User: The target is the FlgD immunoglobulin-like domain containing protein from Deinococcus.

Target sequence: QIDDPVNAPVQDITTSANLSGPGSLRGGQDTTWTFNLTNLGEAVIDLQHGACDVRFEVLNAAGQVVRANPTNTVCTMQLVLTNVAPGETMDVQNVRWNGRGSDGKALPAGEYTIRAYFNGAGVSIVAEDYPVTLEN

Starting antibody Fv, numbered sequentially along each chain (H: heavy, L: light; target residues have no prefix): VH: EVQLVESGGGLVQPGGSLRLSCAASGFTFSKHQMNWVRQAPGKGLEWVSYINLLGTKPYYADSVKGRFTISRDNAKNSLYLQMNSLRAEDTAVYYCARNSLLSKDTPAFDHWGQGTLVTVSS VL: DIQLTQSPSSLSASVGDRVTITCQASQDIISYLNWYQQKPGKAPKLLIYDASKLHTGVPSRFSGSGSGTDFTFTISSLQPEDIATYYCQQGGSKDSVTFGGGTKVEIK

Backbone model:
Amino acid sequence: QIDDPVNAPVQDITTSANLSGPGSLRGGQDTTWTFNLTNLGEAVIDLQHGACDVRFEVLNAAGQVVRANPTNTVCTMQLVLTNVAPGETMDVQNVRWNGRGSDGKALPAGEYTIRAYFNGAGVSIVAEDYPVTLEN
Amino acid sequence: EVQLVESGGGLVQPGGSLRLSCAASGFTFSKHQMNWVRQAPGKGLEWVSYINLLGTKPYYADSVKGRFTISRDNAKNSLYLQMNSLRAEDTAVYYCARNSLLSKDTPAFDHWGQGTLVTVSS
Amino acid sequence: DIQLTQSPSSLSASVGDRVTITCQASQDIISYLNWYQQKPGKAPKLLIYDASKLHTGVPSRFSGSGSGTDFTFTISSLQPEDIATYYCQQGGSKDSVTFGGGTKVEIK
């Protein structure tokens, strides 16, 4: 296909992303993880981003989504600029979860996976899956 | 040493206009969203307006929509508020305030000017 | 618009007392609530951001808690220099900001 009108890719910047934070949480308590972005390329990454540029889902041990990308995410007017130099890792946004499923009800204690992704100005990336233990 | 200095306040008749300025120094102005917040004598704080980093997207409290215009000039490190069709209830000290960068999500105002008084009186 | 109901509107307490001020939002704002101190004739000063985080240089007797719709600001041991009006402020809206009505704190 020689004439693909979307053939100009988004400018690829070599990146990786991970979450850092607690390995466990107690149900009903808001717990926060940090979304970290690492610049593995040679150009500075310039980001303008806000609260709604990070989203996440939570999967149970069977790989089923039990907390969908939030349907009631609170977006704010706050925007920040982040410059990530080659070789740097920068905390870009927070992920917050309290152990409830998409229906707002407490999930059973057990093992879960947080899958977070960032989609900001020129950068789209999925963080490494983050295993977490939900305790009651 | 972050500084925000408001100017342009004064006495004006109802229906008149004033233009407020806020001169910023000691920080990278273009990295911060900026706000106007006012306080009528003896009253609480009332948010008036904010503007995004590039100056392209303003927001206003309902009480001032259509009468006030916020703008910024990043090359001059300056924030402005054009106030038209002024009313007695616009009488207040007007503060400029910058958003903190300490939180990625929460607009918190970590630095304020000392304010400039606008009095609308017949 | 997100409404903030701040209580009480005023209080009088003795040096050393524990003082508690509440702020209730009309909808869930997660932790996007801040607290300010304003002394007479001065601009407001940020004390607490993100519901519970102490701003730089703020004495540890000040604290905040809460999430969702119900928030609390506490002075653990009131000092004479804490005479001021305190305001909560929500940041949980994409296009507006609201302050609570304020709480005037006096020493009796």

Everything said here about structures and binding comes from computed predictions, not measurements.

Does L:Ser93Tyr weaken or strengthen the binder's grip?

Expert: It is predicted to weaken it greatly. L:Ser93, in CDR-L3, makes a backbone-to-backbone hydrogen bond with Met77. With tyrosine, no reliable bound arrangement emerges, perhaps because the ring cannot fit where the backbones approach so closely. The starting design remains the incumbent.

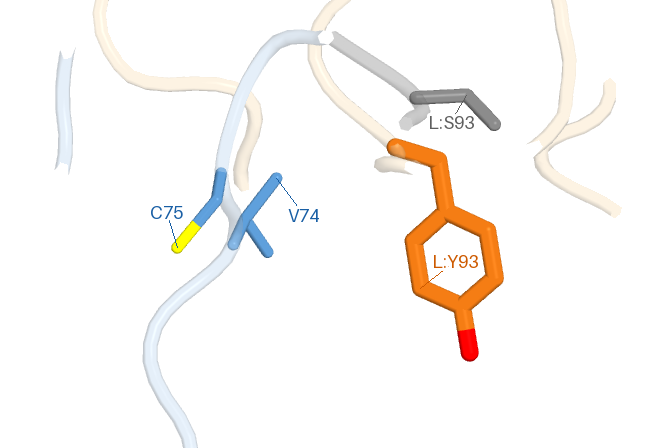
L:Ser93Tyr near Val74 and Cys75, with the old side chain gray, the new one orange and target residues blue. Here and below, any dashes link polar atoms that lie close in one sampled model; the text counts only contacts that most of the models share.

User: How does L:Ser31Gly rank against the incumbent?

Expert: About level in the prediction, so it is not kept. This CDR-L1 serine hydrogen-bonds to Arg96, which glycine only grazes, and H:Lys104 loses its bond to the Asp91 backbone. Neither bond appears essential.

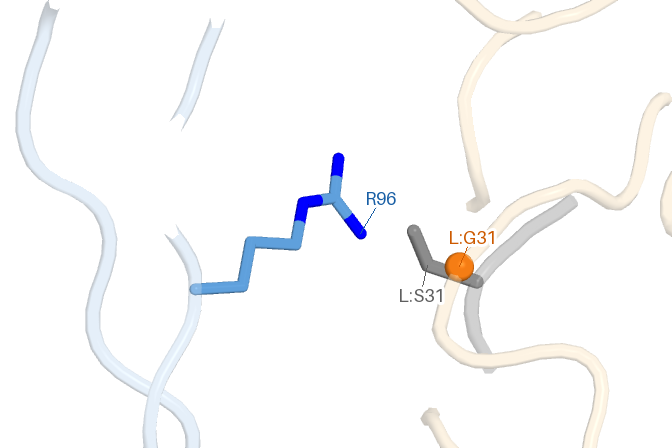
L:Ser31Gly with Arg96.

User: Is binding preserved, improved or reduced after H:Gln33Asn?

Expert: Improved, as modelled, and this candidate becomes the incumbent. The CDR-H1 glutamine hydrogen-bonds to the backbones of Met77 and Leu79. Asparagine keeps the Leu79 bond and adds one to Gln78, while H:Tyr50 takes over the Met77 backbone. H:Trp47 now packs against Met77 and H:Asn52 against Leu79, though CDR-H3 loses some contacts. The shorter amide probably lets its neighbors settle closer.

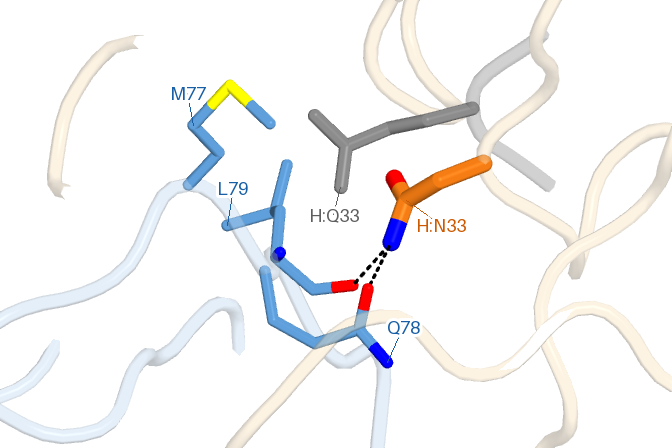
H:Gln33Asn with Met77, Gln78 and Leu79.

User: Would H:Asn52His strengthen the grip?

Expert: No, predicted binding stays roughly where it was, and the incumbent stands. Histidine keeps this CDR-H2 position's packing against Leu79 and adds a hydrogen bond to the Met77 backbone. Contacts with Gln78 shift, H:Ser100 gaining while H:Asn99 and H:Thr106 lose, which may cancel any benefit.

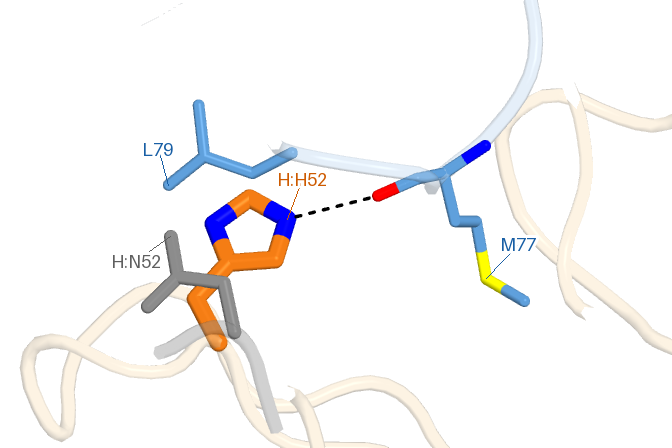
H:Asn52His with Met77 and Leu79.

User: Does H:Ser103Thr loosen or tighten the hold?

Expert: Neither, by the prediction, so serine stays. This CDR-H3 residue bonds to Gln78 through its backbone, which threonine does equally. H:Asn99 stops packing against Gln78, at little apparent cost.

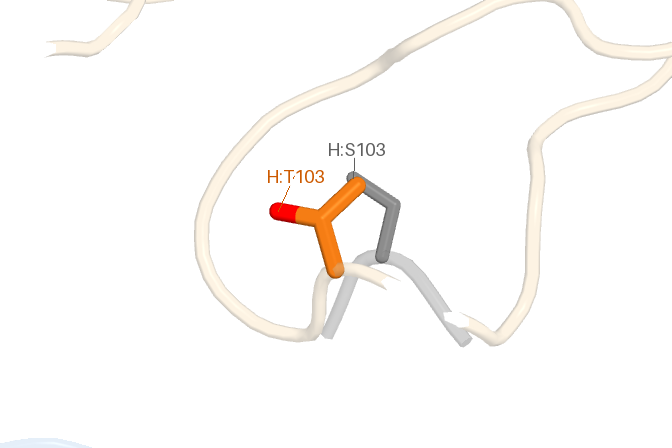
H:Ser103Thr, with no target residue close enough to draw.

User: Where does H:Asn33Met rank?

Expert: Below the incumbent in predicted binding, and it is dropped. Methionine lies against Met77, Gln78 and Leu79 but cannot replace asparagine's hydrogen bonds. The bond from H:Tyr50 to Met77 also disappears. New packing elsewhere apparently cannot make up for lost polar partners.

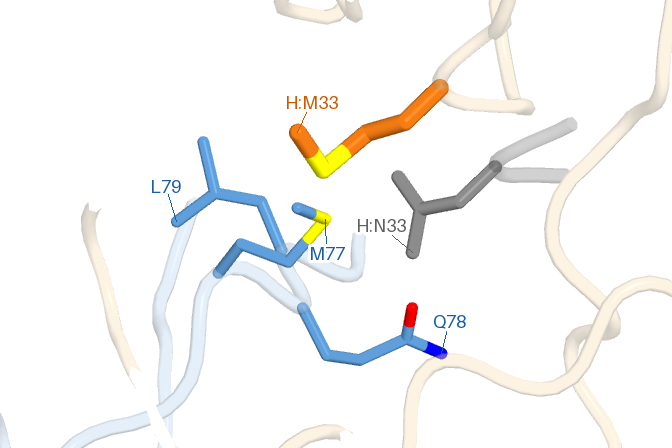
H:Asn33Met with Met77, Gln78 and Leu79.

User: What happens to binding with H:Asn33Ile?

Expert: It is predicted to fall, so asparagine stays. Isoleucine touches the same residues as methionine and forfeits the same hydrogen bonds. Flexible or branched, a hydrophobic side chain seems a poor match for the polar groups here.

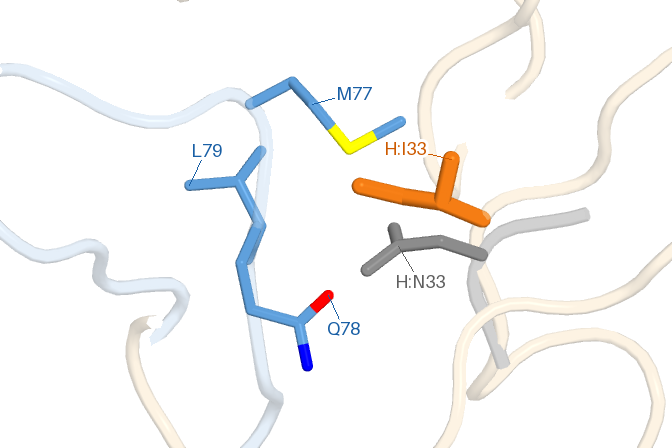
H:Asn33Ile with Met77, Gln78 and Leu79.

User: Would L:Ile30Gln give a firmer grip?

Expert: No, computed binding barely moves, and the substitution is not kept. Glutamine retains this CDR-L1 residue's packing against Val74 and also reaches Arg96, while H:Asp105 loses touch with Ala51. The position seems to tolerate a polar side chain.

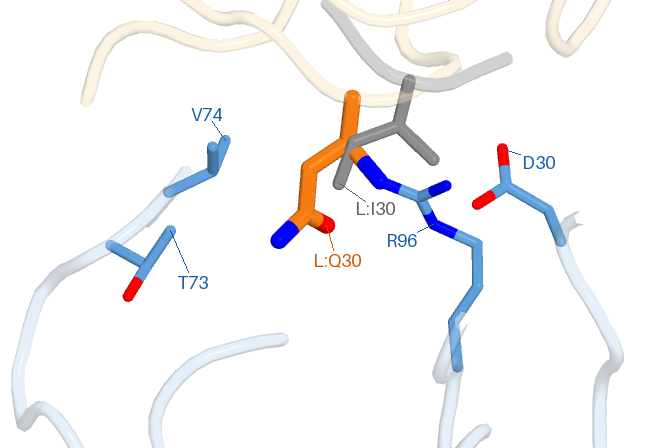
L:Ile30Gln with Asp30, Thr73, Val74 and Arg96.

User: Does H:Asn52Trp weaken or strengthen binding?

Expert: It weakens predicted binding and is set aside. Like histidine, tryptophan keeps the Leu79 packing and adds a bond to the Met77 backbone, but H:Asn99 loses packing on Gln78 and H:Asp105 on Ala51. Those losses are tolerated in other candidates, so the larger ring's bulk may be the cause.

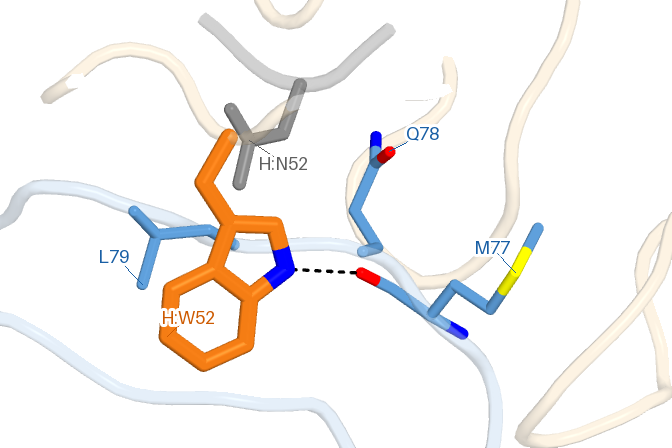
H:Asn52Trp with Met77, Gln78 and Leu79.

User: How does H:Asn33Trp together with H:Tyr59Trp rank?

Expert: Far below the incumbent in the prediction, and neither is kept. H:Asn33 bonds to Gln78 and Leu79, and H:Tyr59, in CDR-H2, rests against Met77. With both tryptophans, the complex cannot be modelled with confidence. Crowding is plausible, but neither substitution can be blamed individually.

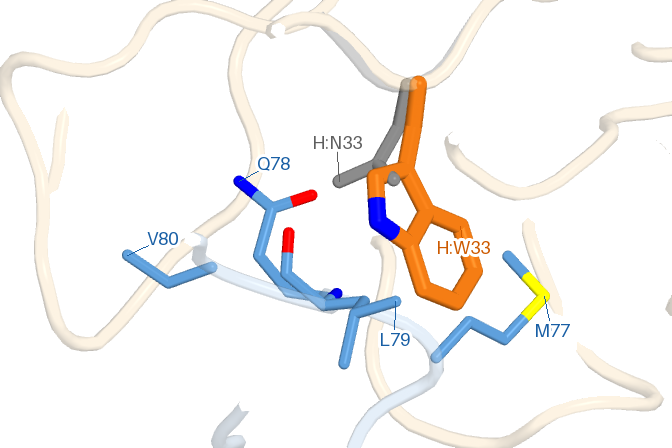
H:Asn33Trp laid onto the earlier design's pose, with Met77, Gln78, Leu79 and Val80.

User: Is binding preserved, improved or reduced after H:Asn99Asp?

Expert: Predicted binding improves, making this the incumbent. Both residues at this CDR-H3 position pack against Gln78 and hydrogen-bond to it, but a carboxylate may accept that bond more strongly. The backbones of H:Ser100 and H:Asp105 gain bonds to Gln78, and that of H:Lys104 to Gln93. Meanwhile H:Asn33 and H:Ser103 lose their bonds to Gln78, and H:Tyr50 its bond to Met77, so the gain may reflect the whole rearranged network.

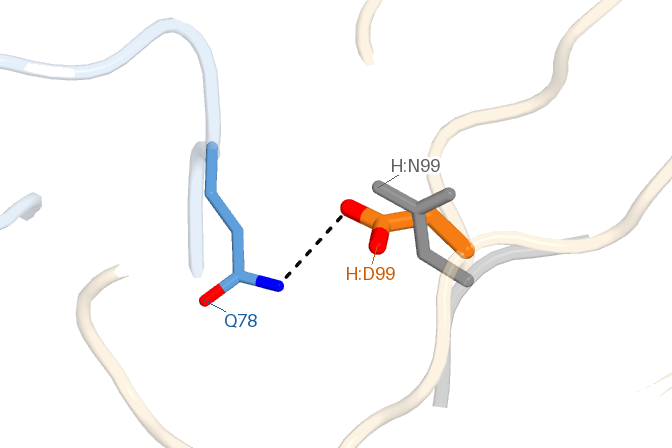
H:Asn99Asp with Gln78.

User: Would L:Ser31Arg strengthen the hold?

Expert: No, it is expected to stay about the same, and serine remains. Arginine gives up the hydrogen bond to Arg96 and puts a positive charge beside it. Its packing against Asp30, and that of H:Lys104 against Val80, may offset this.

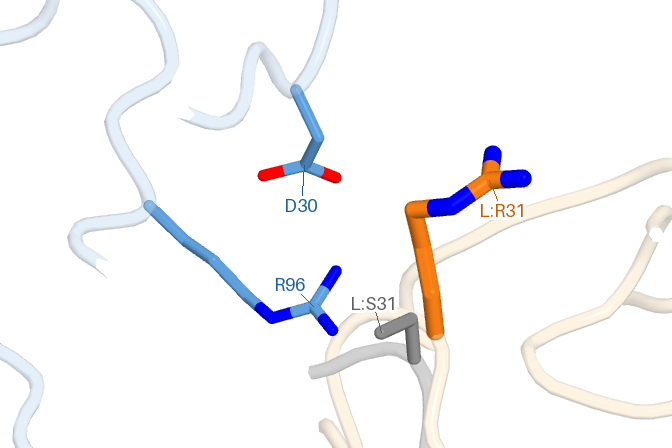
L:Ser31Arg with Asp30 and Arg96.

User: Does H:Leu53Ile loosen or tighten the grip?

Expert: It loosens the modelled grip and is dropped. Both side chains at this CDR-H2 position pack against Leu79, Val80 and Leu81, and L:Ile30 even gains contact with Asp30, so the contacts do not explain the decline. Branching nearer the backbone may suit this hydrophobic patch less well.

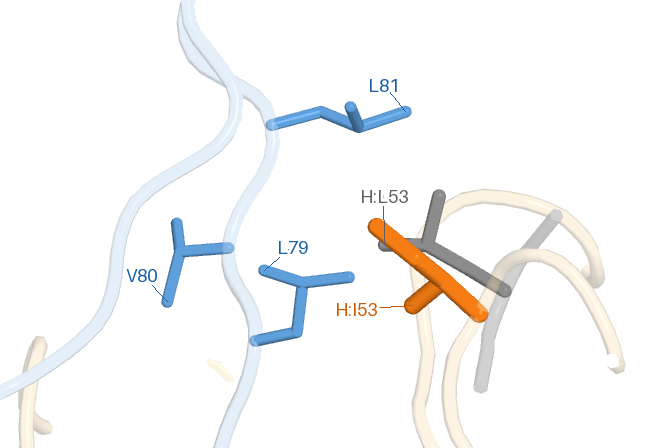
H:Leu53Ile with Leu79, Val80 and Leu81.

User: Where does H:Asn52His combined with H:Ser103Thr rank?

Expert: Above the incumbent in predicted binding, and both are carried forward. Histidine again adds a bond to the Met77 backbone while packing against Leu79. H:Ser103 by now only brushes Gln78, whereas the threonine's backbone bonds to Asn94. H:Leu53 loses contact with Val80. Each substitution alone was neutral before H:Asp99 arrived, so the gain could depend on their pairing or on that new setting.

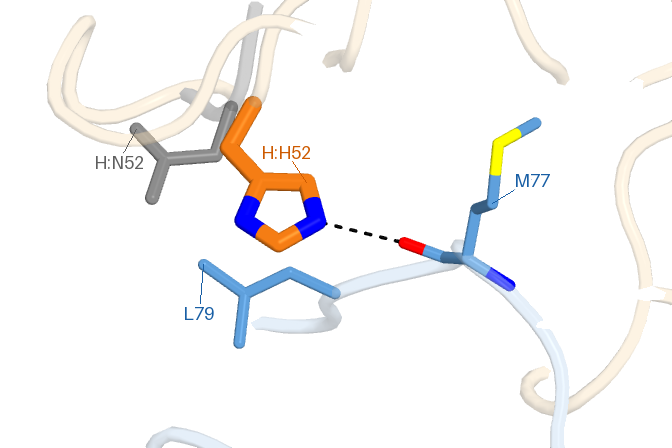
H:Asn52His with Met77 and Leu79.

User: What becomes of binding after H:Thr106Gly?

Expert: It is preserved in the prediction, and the incumbent stands. This CDR-H3 residue bonds to Gln78 through its backbone, which glycine also does, suggesting the side chain matters little. H:Leu53 regains contact with Val80.

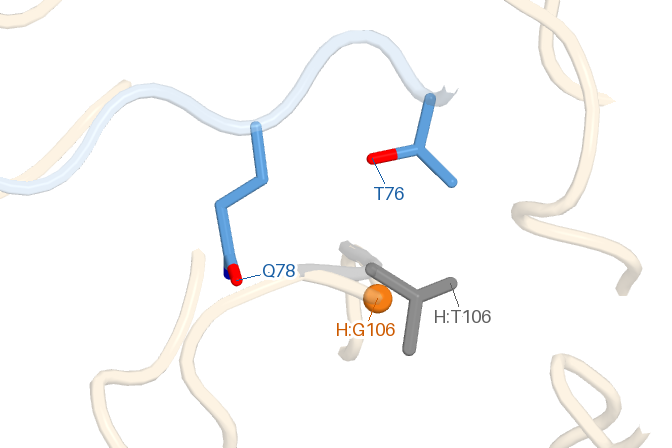
H:Thr106Gly with Thr76 and Gln78.

User: Would H:Asn33Gln strengthen the grip?

Expert: No, this reversion is predicted to weaken it, and asparagine stays. Glutamine keeps the bond to the Leu79 backbone and adds packing there, while H:Asp105 stops packing against Asn94. Since both amides make the bond, length appears to matter as well as polarity.

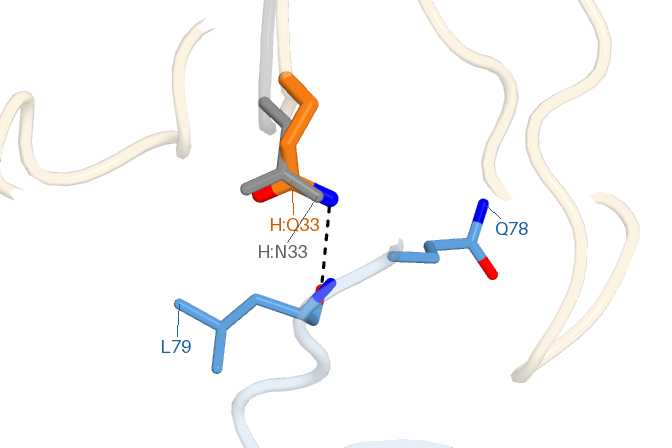
H:Asn33Gln with Gln78 and Leu79.

User: Does H:Leu54Thr weaken or strengthen binding?

Expert: Neither, as computed, so it is not adopted. This CDR-H2 leucine scarcely reaches Gln48, and threonine only skims Gln48 and Leu79. The position probably lies too far out to matter much.

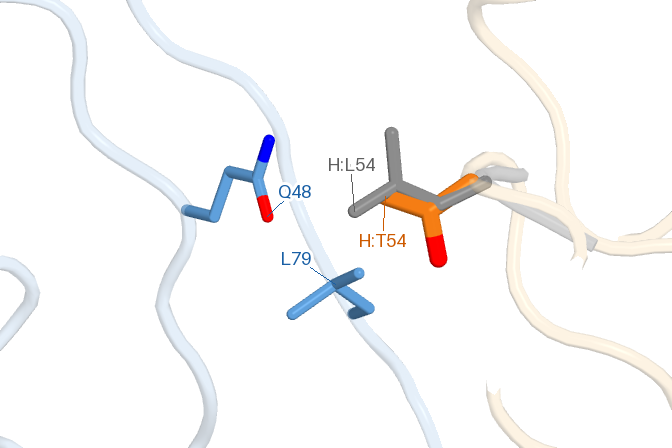
H:Leu54Thr with Gln48 and Leu79.

User: Which design is best overall, and what does this target want from a binder?

Expert: The best carries H:Gln33Asn, H:Asn52His, H:Asn99Asp and H:Ser103Thr. It is predicted to bind far better than the starting design, with a confidently modelled interface.

Final sequence: VH: EVQLVESGGGLVQPGGSLRLSCAASGFTFSKHNMNWVRQAPGKGLEWVSYIHLLGTKPYYADSVKGRFTISRDNAKNSLYLQMNSLRAEDTAVYYCARDSLLTKDTPAFDHWGQGTLVTVSS VL: DIQLTQSPSSLSASVGDRVTITCQASQDIISYLNWYQQKPGKAPKLLIYDASKLHTGVPSRFSGSGSGTDFTFTISSLQPEDIATYYCQQGGSKDSVTFGGGTKVEIK

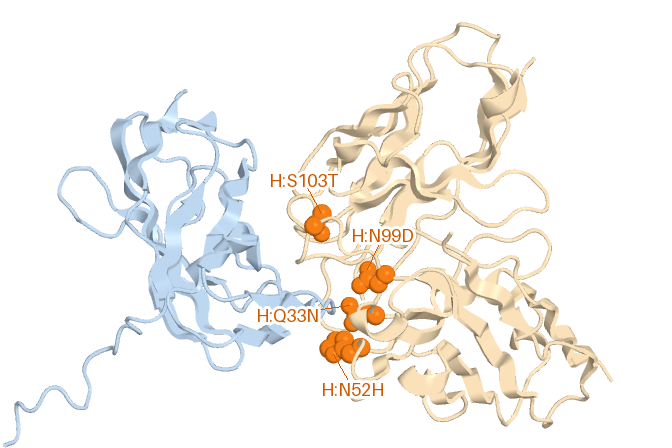
The final complex, with the target pale blue, the binder pale orange and side chains that differ from the start as orange spheres.

The predictions favor compact hydrogen-bonding partners for the target loop at Met77, Gln78 and Leu79. These include asparagine at H:33 for the Leu79 backbone, aspartate at H:99 for Gln78, and serine at L:93, whose backbone pairs with Met77. Histidine at H:52 is favored in company with threonine at H:103, their partners being Met77 and Asn94.

Around these bonds, the model places H:Trp47, H:Tyr50 and H:Tyr59 against Met77, and prefers leucine to isoleucine at H:53, against Leu79 and Leu81. H:Asp105 and L:Asp50 form salt bridges with Arg96, though neither is varied here. L:30, L:31, H:54 and H:106 tolerate the substitutions tried without predicted gain.

The predictions disfavor hydrophobic or longer side chains at H:33, tryptophan at H:52 and tyrosine at L:93. Near this loop, a close fit with paired polar groups appears to count for more than added bulk.